# Substitutions in a minibinder against an HPr family phosphocarrier protein

Our target is an HPr family phosphocarrier protein from Eubacteriales.

Target sequence: MIKVPVNFKRTEDAVEFVKIANEYPFQMDLASGSRIVDAKSLLGTIAISQAEGLSLRIYSNPSPSTEQLLNAMQNYL

Starting binder sequence: NSSRARRRREAGQYLTPPKTRRDVKQALLNEIRQRKPGVTEAELEELDEELDDAVDEFDDVMLETGDEIKAGYVFVRFVKRVLQ

Predicted complex (target, then binder):
């Protein structure tokens, strides 16, 4: 599992983040404390987007594909 | 009980869409209270009604188009106006 911090500076960043997440086959969650949502769910991501301490969880071992995903999302990390 | 977990696996989503829509409303109302401490109860009640309408509009757009991104902009628009 890969875990990285997330910060959405603008609300529409959540939309672009979800579009990128849906381009990859990994299971992924966004989490803040005990609240957890599917990172591929737009509505779930918007709901958690303003929460403090937001992190992305990628349920995969590190690979070239996970590095590509993290690079594509770097503006939101 | 267990049928809920099976439905999530089949749909490929962790969140049940109807509950997520209600969770979005409550999460946003809570965030407004925290970030706007001067907001009045009358203002919160008006925002509550706007969010109920946003949930209905989200559902309508989903039923008409199947486009969750388009539907989700209902909530993006609200958050940008109120919280950003």

Every structure and outcome here is a computed prediction, and none has been confirmed by experiment.

## Phenylalanine 58 to leucine

We begin by changing the binder's phenylalanine 58 to leucine, which is predicted to be neutral. Phe58, in helix 3, rests against the target's Leu43. Leucine keeps that contact while the pose shifts and binder Thr16 also reaches Leu43, so a smaller hydrophobic side chain seems sufficient. The starting design remains the current lead.

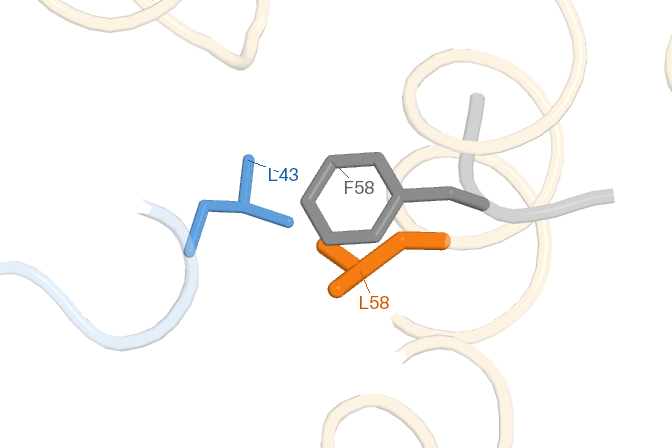
Phenylalanine 58 to leucine beside target Leu43, with the old side chain in gray, the new one in orange and the target in blue. In every panel, a dashed line is a polar contact in that particular model; the text goes by what most predictions agree on, which may be fewer bonds.

## Glutamate 31 to arginine

Glutamate 31 to arginine is predicted to destabilize the complex. From helix 2, glutamate only grazes the target's Gln50, whereas arginine lies against it and hydrogen-bonds to its backbone. Meanwhile, binder Val76 loses contact with target Glu12. That loss may outweigh the gain, and we keep glutamate.

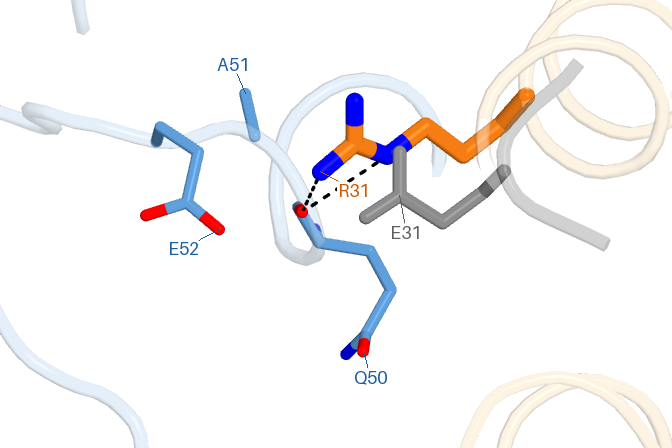
Glutamate 31 to arginine, with target Gln50, Ala51 and Glu52.

## Valine 24 to phenylalanine

Changing valine 24 to phenylalanine leaves predicted binding about the same. This helix 2 valine touches the target's Leu43, and the ring extends to Ile46 and Ala47 as well. But the pose shifts and binder Phe58 leaves Leu43, so we may simply be trading hydrophobic contacts. Valine stays.

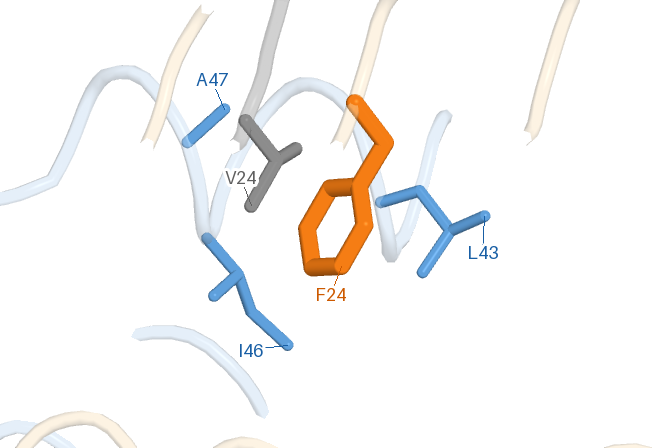
Valine 24 to phenylalanine, with target Leu43, Ile46 and Ala47.

## Phenylalanine 75 to asparagine

In helix 4, phenylalanine 75 to asparagine is predicted to be neutral. The ring sits on the target's Leu43 and Ile46, which the small, polar asparagine only brushes. As the binder shifts, its Val79 leaves target Thr11, but its Thr16, Asp23 and Val24 pick up target Leu43, Ala47 and Ile46, respectively. Those gains may compensate. The current lead is unchanged.

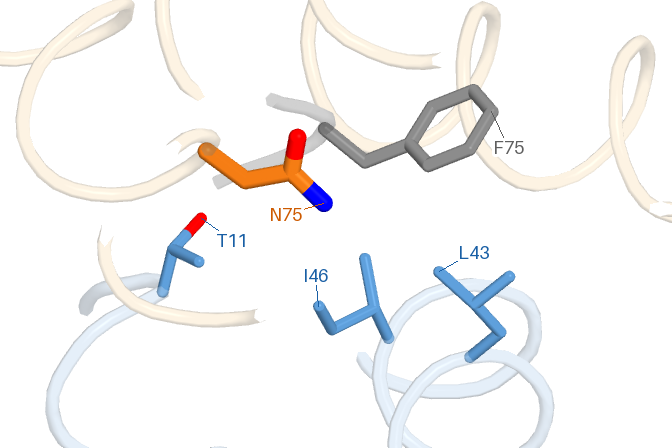
Phenylalanine 75 to asparagine, with target Thr11, Leu43 and Ile46.

## Glycine 72 to arginine

Glycine 72 to arginine gives a far poorer predicted binder. This helix 4 glycine lies just within reach of the target's Leu42 and Ile46. With arginine, the binder cannot be placed reliably, leaving no new contacts to inspect. A long, charged side chain probably fits badly so near a hydrophobic surface. We retain glycine.

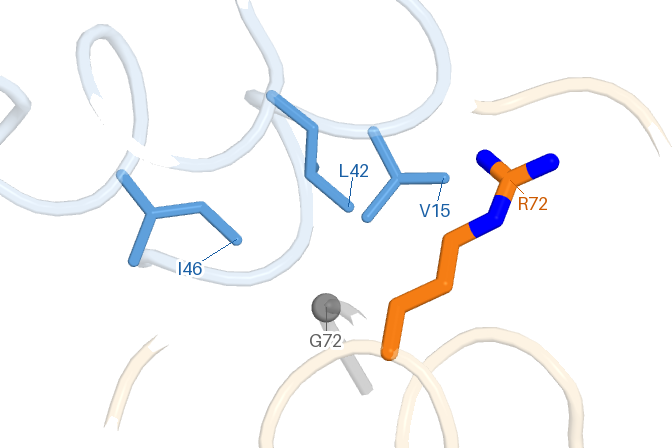
Glycine 72 to arginine, with target Val15, Leu42 and Ile46.

## Leucine 83 to lysine

Next comes leucine 83 to lysine, predicted to be strongly deleterious. Leucine, near the end of helix 4, makes only glancing contact with the target's Gln50, and the lysine variant has no dependable binding arrangement. So faint a contact does not explain so large an effect. Leucine stays.

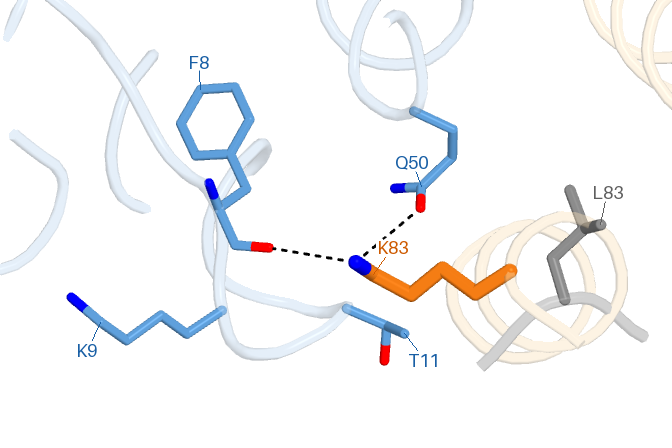
Leucine 83 to lysine, with target Phe8, Lys9, Thr11 and Gln50.

## Asparagine 30 to glutamine

Asparagine 30 to glutamine is predicted to stabilize the complex greatly. Asparagine, in helix 2, has no consistent contact with the target. Glutamine, one methylene longer, just reaches target Arg35, and binder Gln34 gains a hydrogen bond to that same arginine. The benefit may therefore come largely through this neighbor, a helical turn away. This variant becomes the current lead.

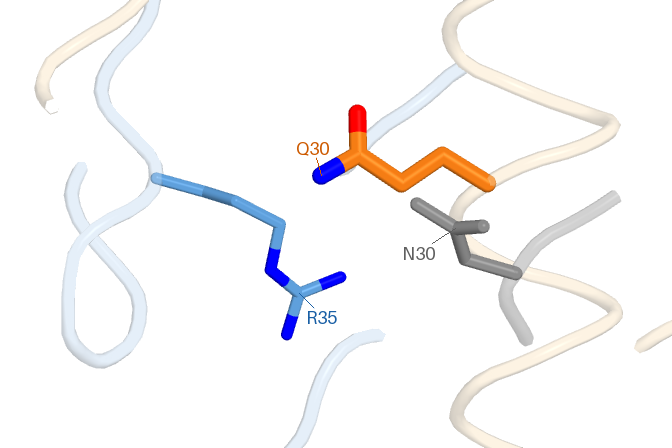
Asparagine 30 to glutamine near target Arg35, with the old binder laid onto the new pose.

## Arginine 8 to lysine

With arginine 8 to lysine, predicted stability hardly moves. The helix 1 arginine forms a salt bridge with the target's Asp29, while lysine keeps the charge but finds no lasting partner. The bridge apparently contributes little, and we keep the current lead.

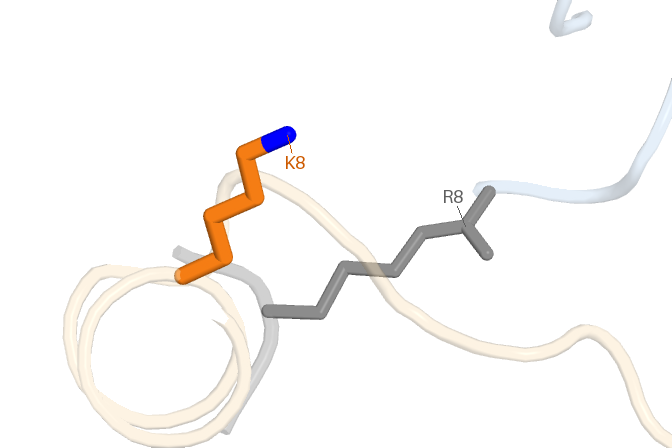
Arginine 8 to lysine, with the old binder laid onto the new pose and no target residue near enough to draw.

## Valine 76 to threonine

Valine 76 to threonine is predicted to destabilize the complex severely. From helix 4, valine nestles against the target's Thr11, Glu12 and Ile46. Threonine loses Glu12, and the pose shifts. Binder Ile69 leaves target Lys19, and binder Gln84 loses its hydrogen bonds to the backbone of target Lys9 and Thr11, although binder Thr16 and Val24 gain contacts. The two side chains are similar in shape, so the likely trouble is a hydroxyl where a methyl used to pack. We keep valine.

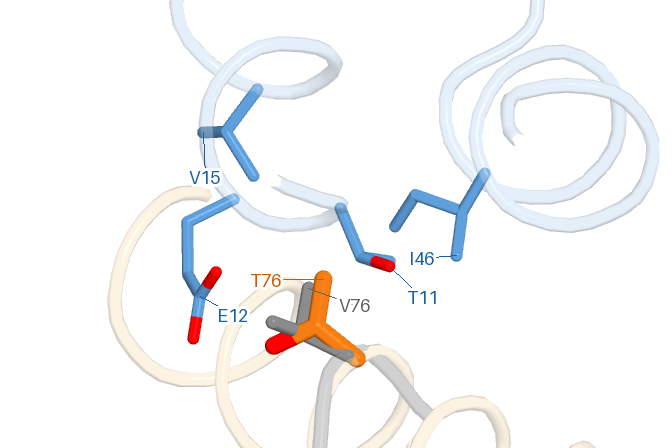
Valine 76 to threonine, with target Thr11, Glu12, Val15 and Ile46.

## Glutamine 34 to arginine

This round changes glutamine 34 to arginine and yields a much poorer predicted binder. The hydrogen bond from helix 2 to the target's Arg35 gives way to positive charges sitting close together, which presumably repel. Binder Leu28 and Glu31 also lose their respective contacts with target Ala47 and Ala51. Glutamine remains.

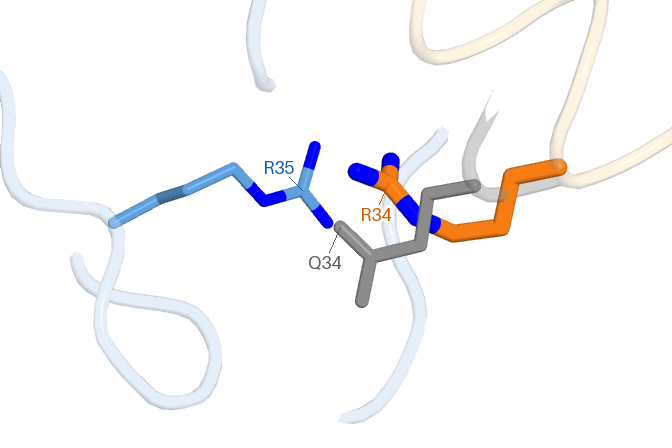
Glutamine 34 to arginine, with target Arg35.

## Glutamine 26 to tryptophan

Glutamine 26 to tryptophan is predicted to be beneficial. Glutamine, again in helix 2, has no steady partner, whereas tryptophan lies against the target's Arg35. A broad aromatic ring suits arginine's flat, charged group, which may explain the gain even though binder Glu31 loses touch with target Ala51. The current lead now carries both Trp26 and Gln30.

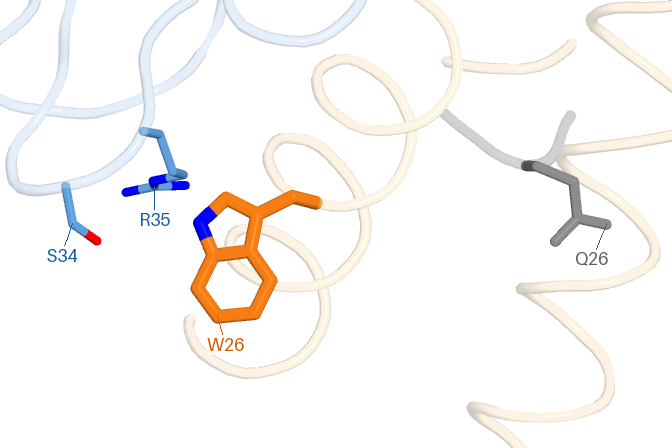
Glutamine 26 to tryptophan near target Ser34 and Arg35, with the old binder laid onto the new pose.

## Leucine 83 to tyrosine

For leucine 83 to tyrosine, the prediction is neutral. In the current lead, leucine rests on the target's Gln50, and so does tyrosine. The pose shifts: binder Glu31 reaches target Ile48, the binder's own Arg35 forms a salt bridge with target Glu52, and binder Lys80 loses its packing against target Glu12. Recalling lysine in an earlier background, we might infer that this position accepts bulk more readily than positive charge. We stay with leucine.

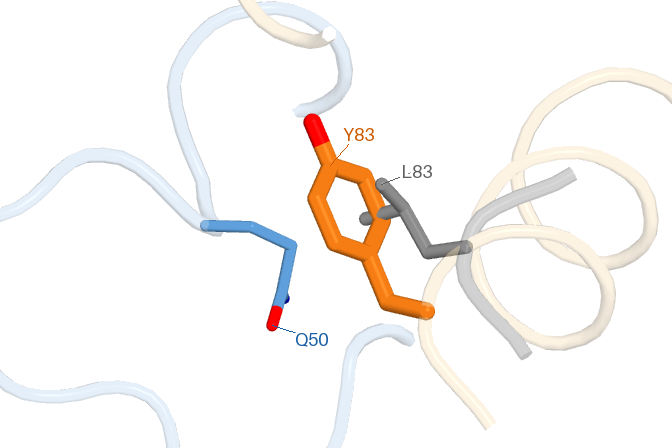
Leucine 83 to tyrosine near target Gln50, with the old binder laid onto the new pose.

## Valine 55 to aspartate

Changing valine 55 to aspartate makes a poorer predicted binder. In the current lead, this helix 3 valine touches the target's Leu43. Aspartate gives up that contact, plausibly because a carboxylate prefers water to a leucine surface. Binder Arg21 reaches Leu43 but seemingly cannot compensate, so valine stays.

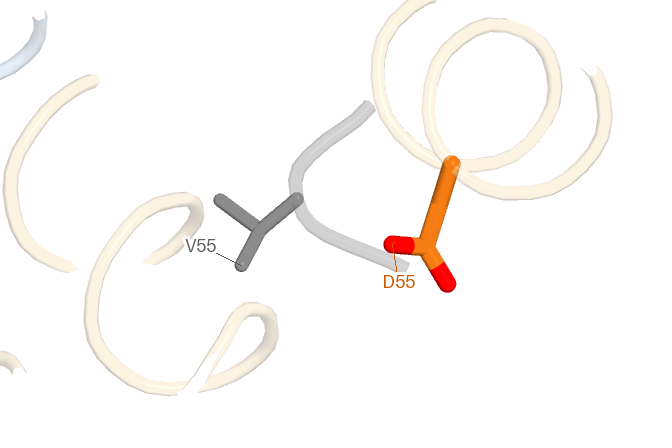
Valine 55 to aspartate, with the old binder laid onto the new pose and no target residue near enough to draw.

## Phenylalanine 58 to lysine

Phenylalanine 58 to lysine is predicted to be highly deleterious. The ring now contacts the target's Leu42 and Leu43, and lysine holds neither. The binder shifts, gaining contacts with target Asp38 and Ser34 but losing others, including the salt bridge from its Glu31 to target Arg35. Since leucine is tolerated in the starting design, hydrophobic character appears to matter more here than aromaticity. We keep phenylalanine.

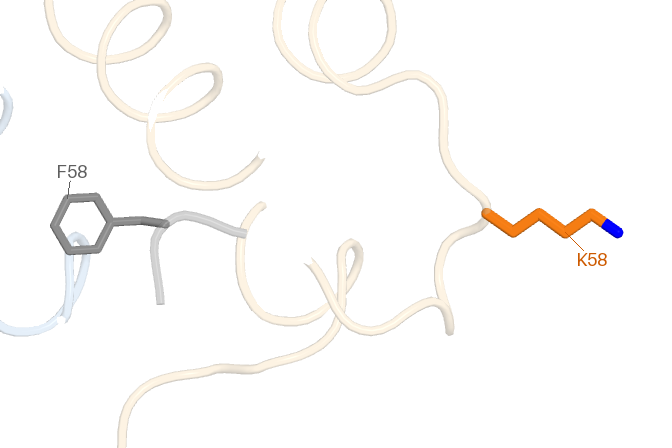
Phenylalanine 58 to lysine, with the old binder laid onto the new pose and no target residue near enough to draw.

## Arginine 35 to lysine

Switching the binder's arginine 35 to lysine has essentially no predicted effect. Both side chains reach from helix 2 to hydrogen-bond with the backbone of target Gln50. Lysine adds a salt bridge to target Glu52, perhaps too exposed to water to count for much. The current lead stands.

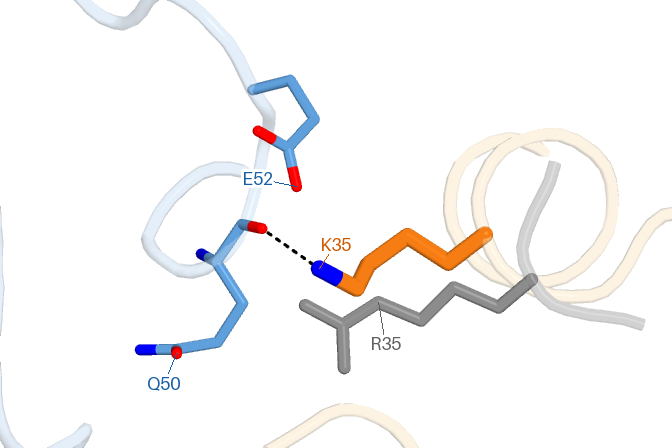
Binder arginine 35 to lysine, with target Gln50 and Glu52.

## Alanine 27 to glycine

Alanine 27 to glycine is predicted to destabilize the complex sharply. Alanine tucks against the target's Arg35 and Ile48, while glycine merely skims that arginine, and binder Lys80 loses contact with target Thr11. Removing the methyl group probably leaves a gap, and glycine may also loosen helix 2. Alanine is retained.

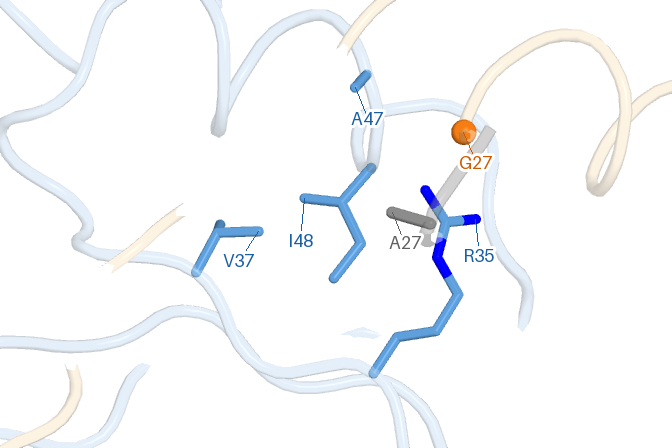
Alanine 27 to glycine, with target Arg35, Val37, Ala47 and Ile48.

## Aspartate 23 to alanine

Aspartate 23 to alanine produces a better predicted binder. At this helix 2 position, either residue only brushes the target's Ile36 and Val37. Elsewhere, binder Arg35 loses its hydrogen bond to target Gln50, and binder Lys80 its packing against target Glu12. The contacts do not explain the gain, though removing a charge beside hydrophobic residues may help. We carry this substitution forward.

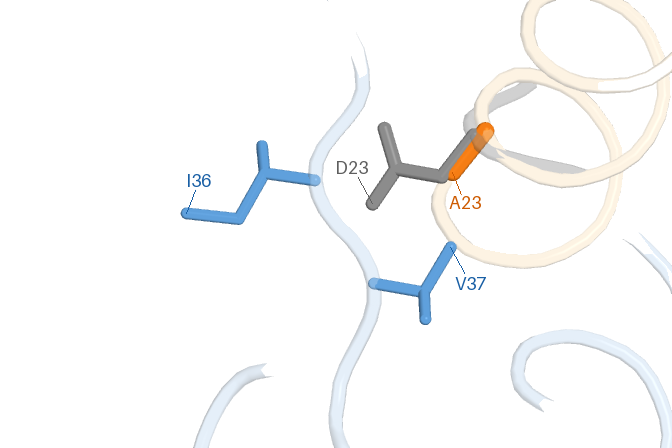
Aspartate 23 to alanine, with target Ile36 and Val37.

## Ala23, Trp26 and Gln30 together

The best design overall combines asparagine 30 to glutamine, glutamine 26 to tryptophan and aspartate 23 to alanine. It is a far better predicted binder than the start, and its interface is modelled with confidence.

Final binder sequence: NSSRARRRREAGQYLTPPKTRRAVKWALLQEIRQRKPGVTEAELEELDEELDDAVDEFDDVMLETGDEIKAGYVFVRFVKRVLQ

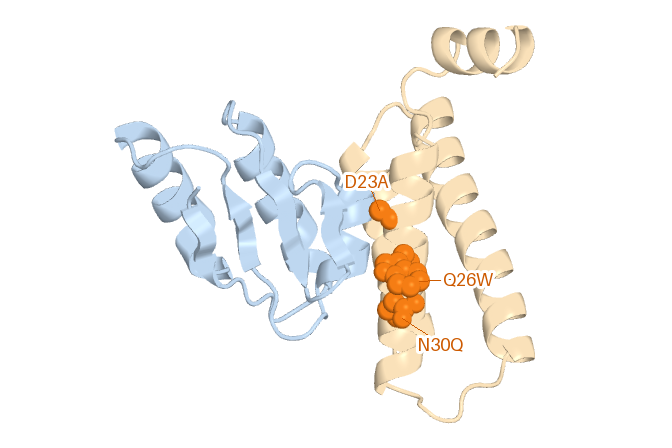
The final complex, with the target in pale blue, the binder in pale orange and the side chains that differ from the start as orange spheres.

So what does this target want from a binder? First, the predictions favor nonpolar cover for the target helix bearing Leu42, Leu43, Ile46, Ala47 and Ile48. On the binder, that means alanine at 27, valine at 55 and 76, and phenylalanine or leucine at 58, with glycine kept at 72. Positions 24 and 75 touch this surface too, but each tolerates the substitution tried.

Second, they favor surrounding the target's Arg35 with an aromatic ring at binder position 26, glutamines at 30 and 34, and glutamate at 31 for a salt bridge. Nearby, alanine is preferred to aspartate at 23. Binder Lys80 also pairs with target Glu12, although no round tests its importance.

Finally, the predictions disfavor positive charge at binder positions 31, 34, 58, 72 and 83, aspartate at 55, threonine at 76 and glycine at 27. An extra hydrogen bond or salt bridge does not reliably improve predicted binding, while losing a single well-placed methyl group can cost a great deal.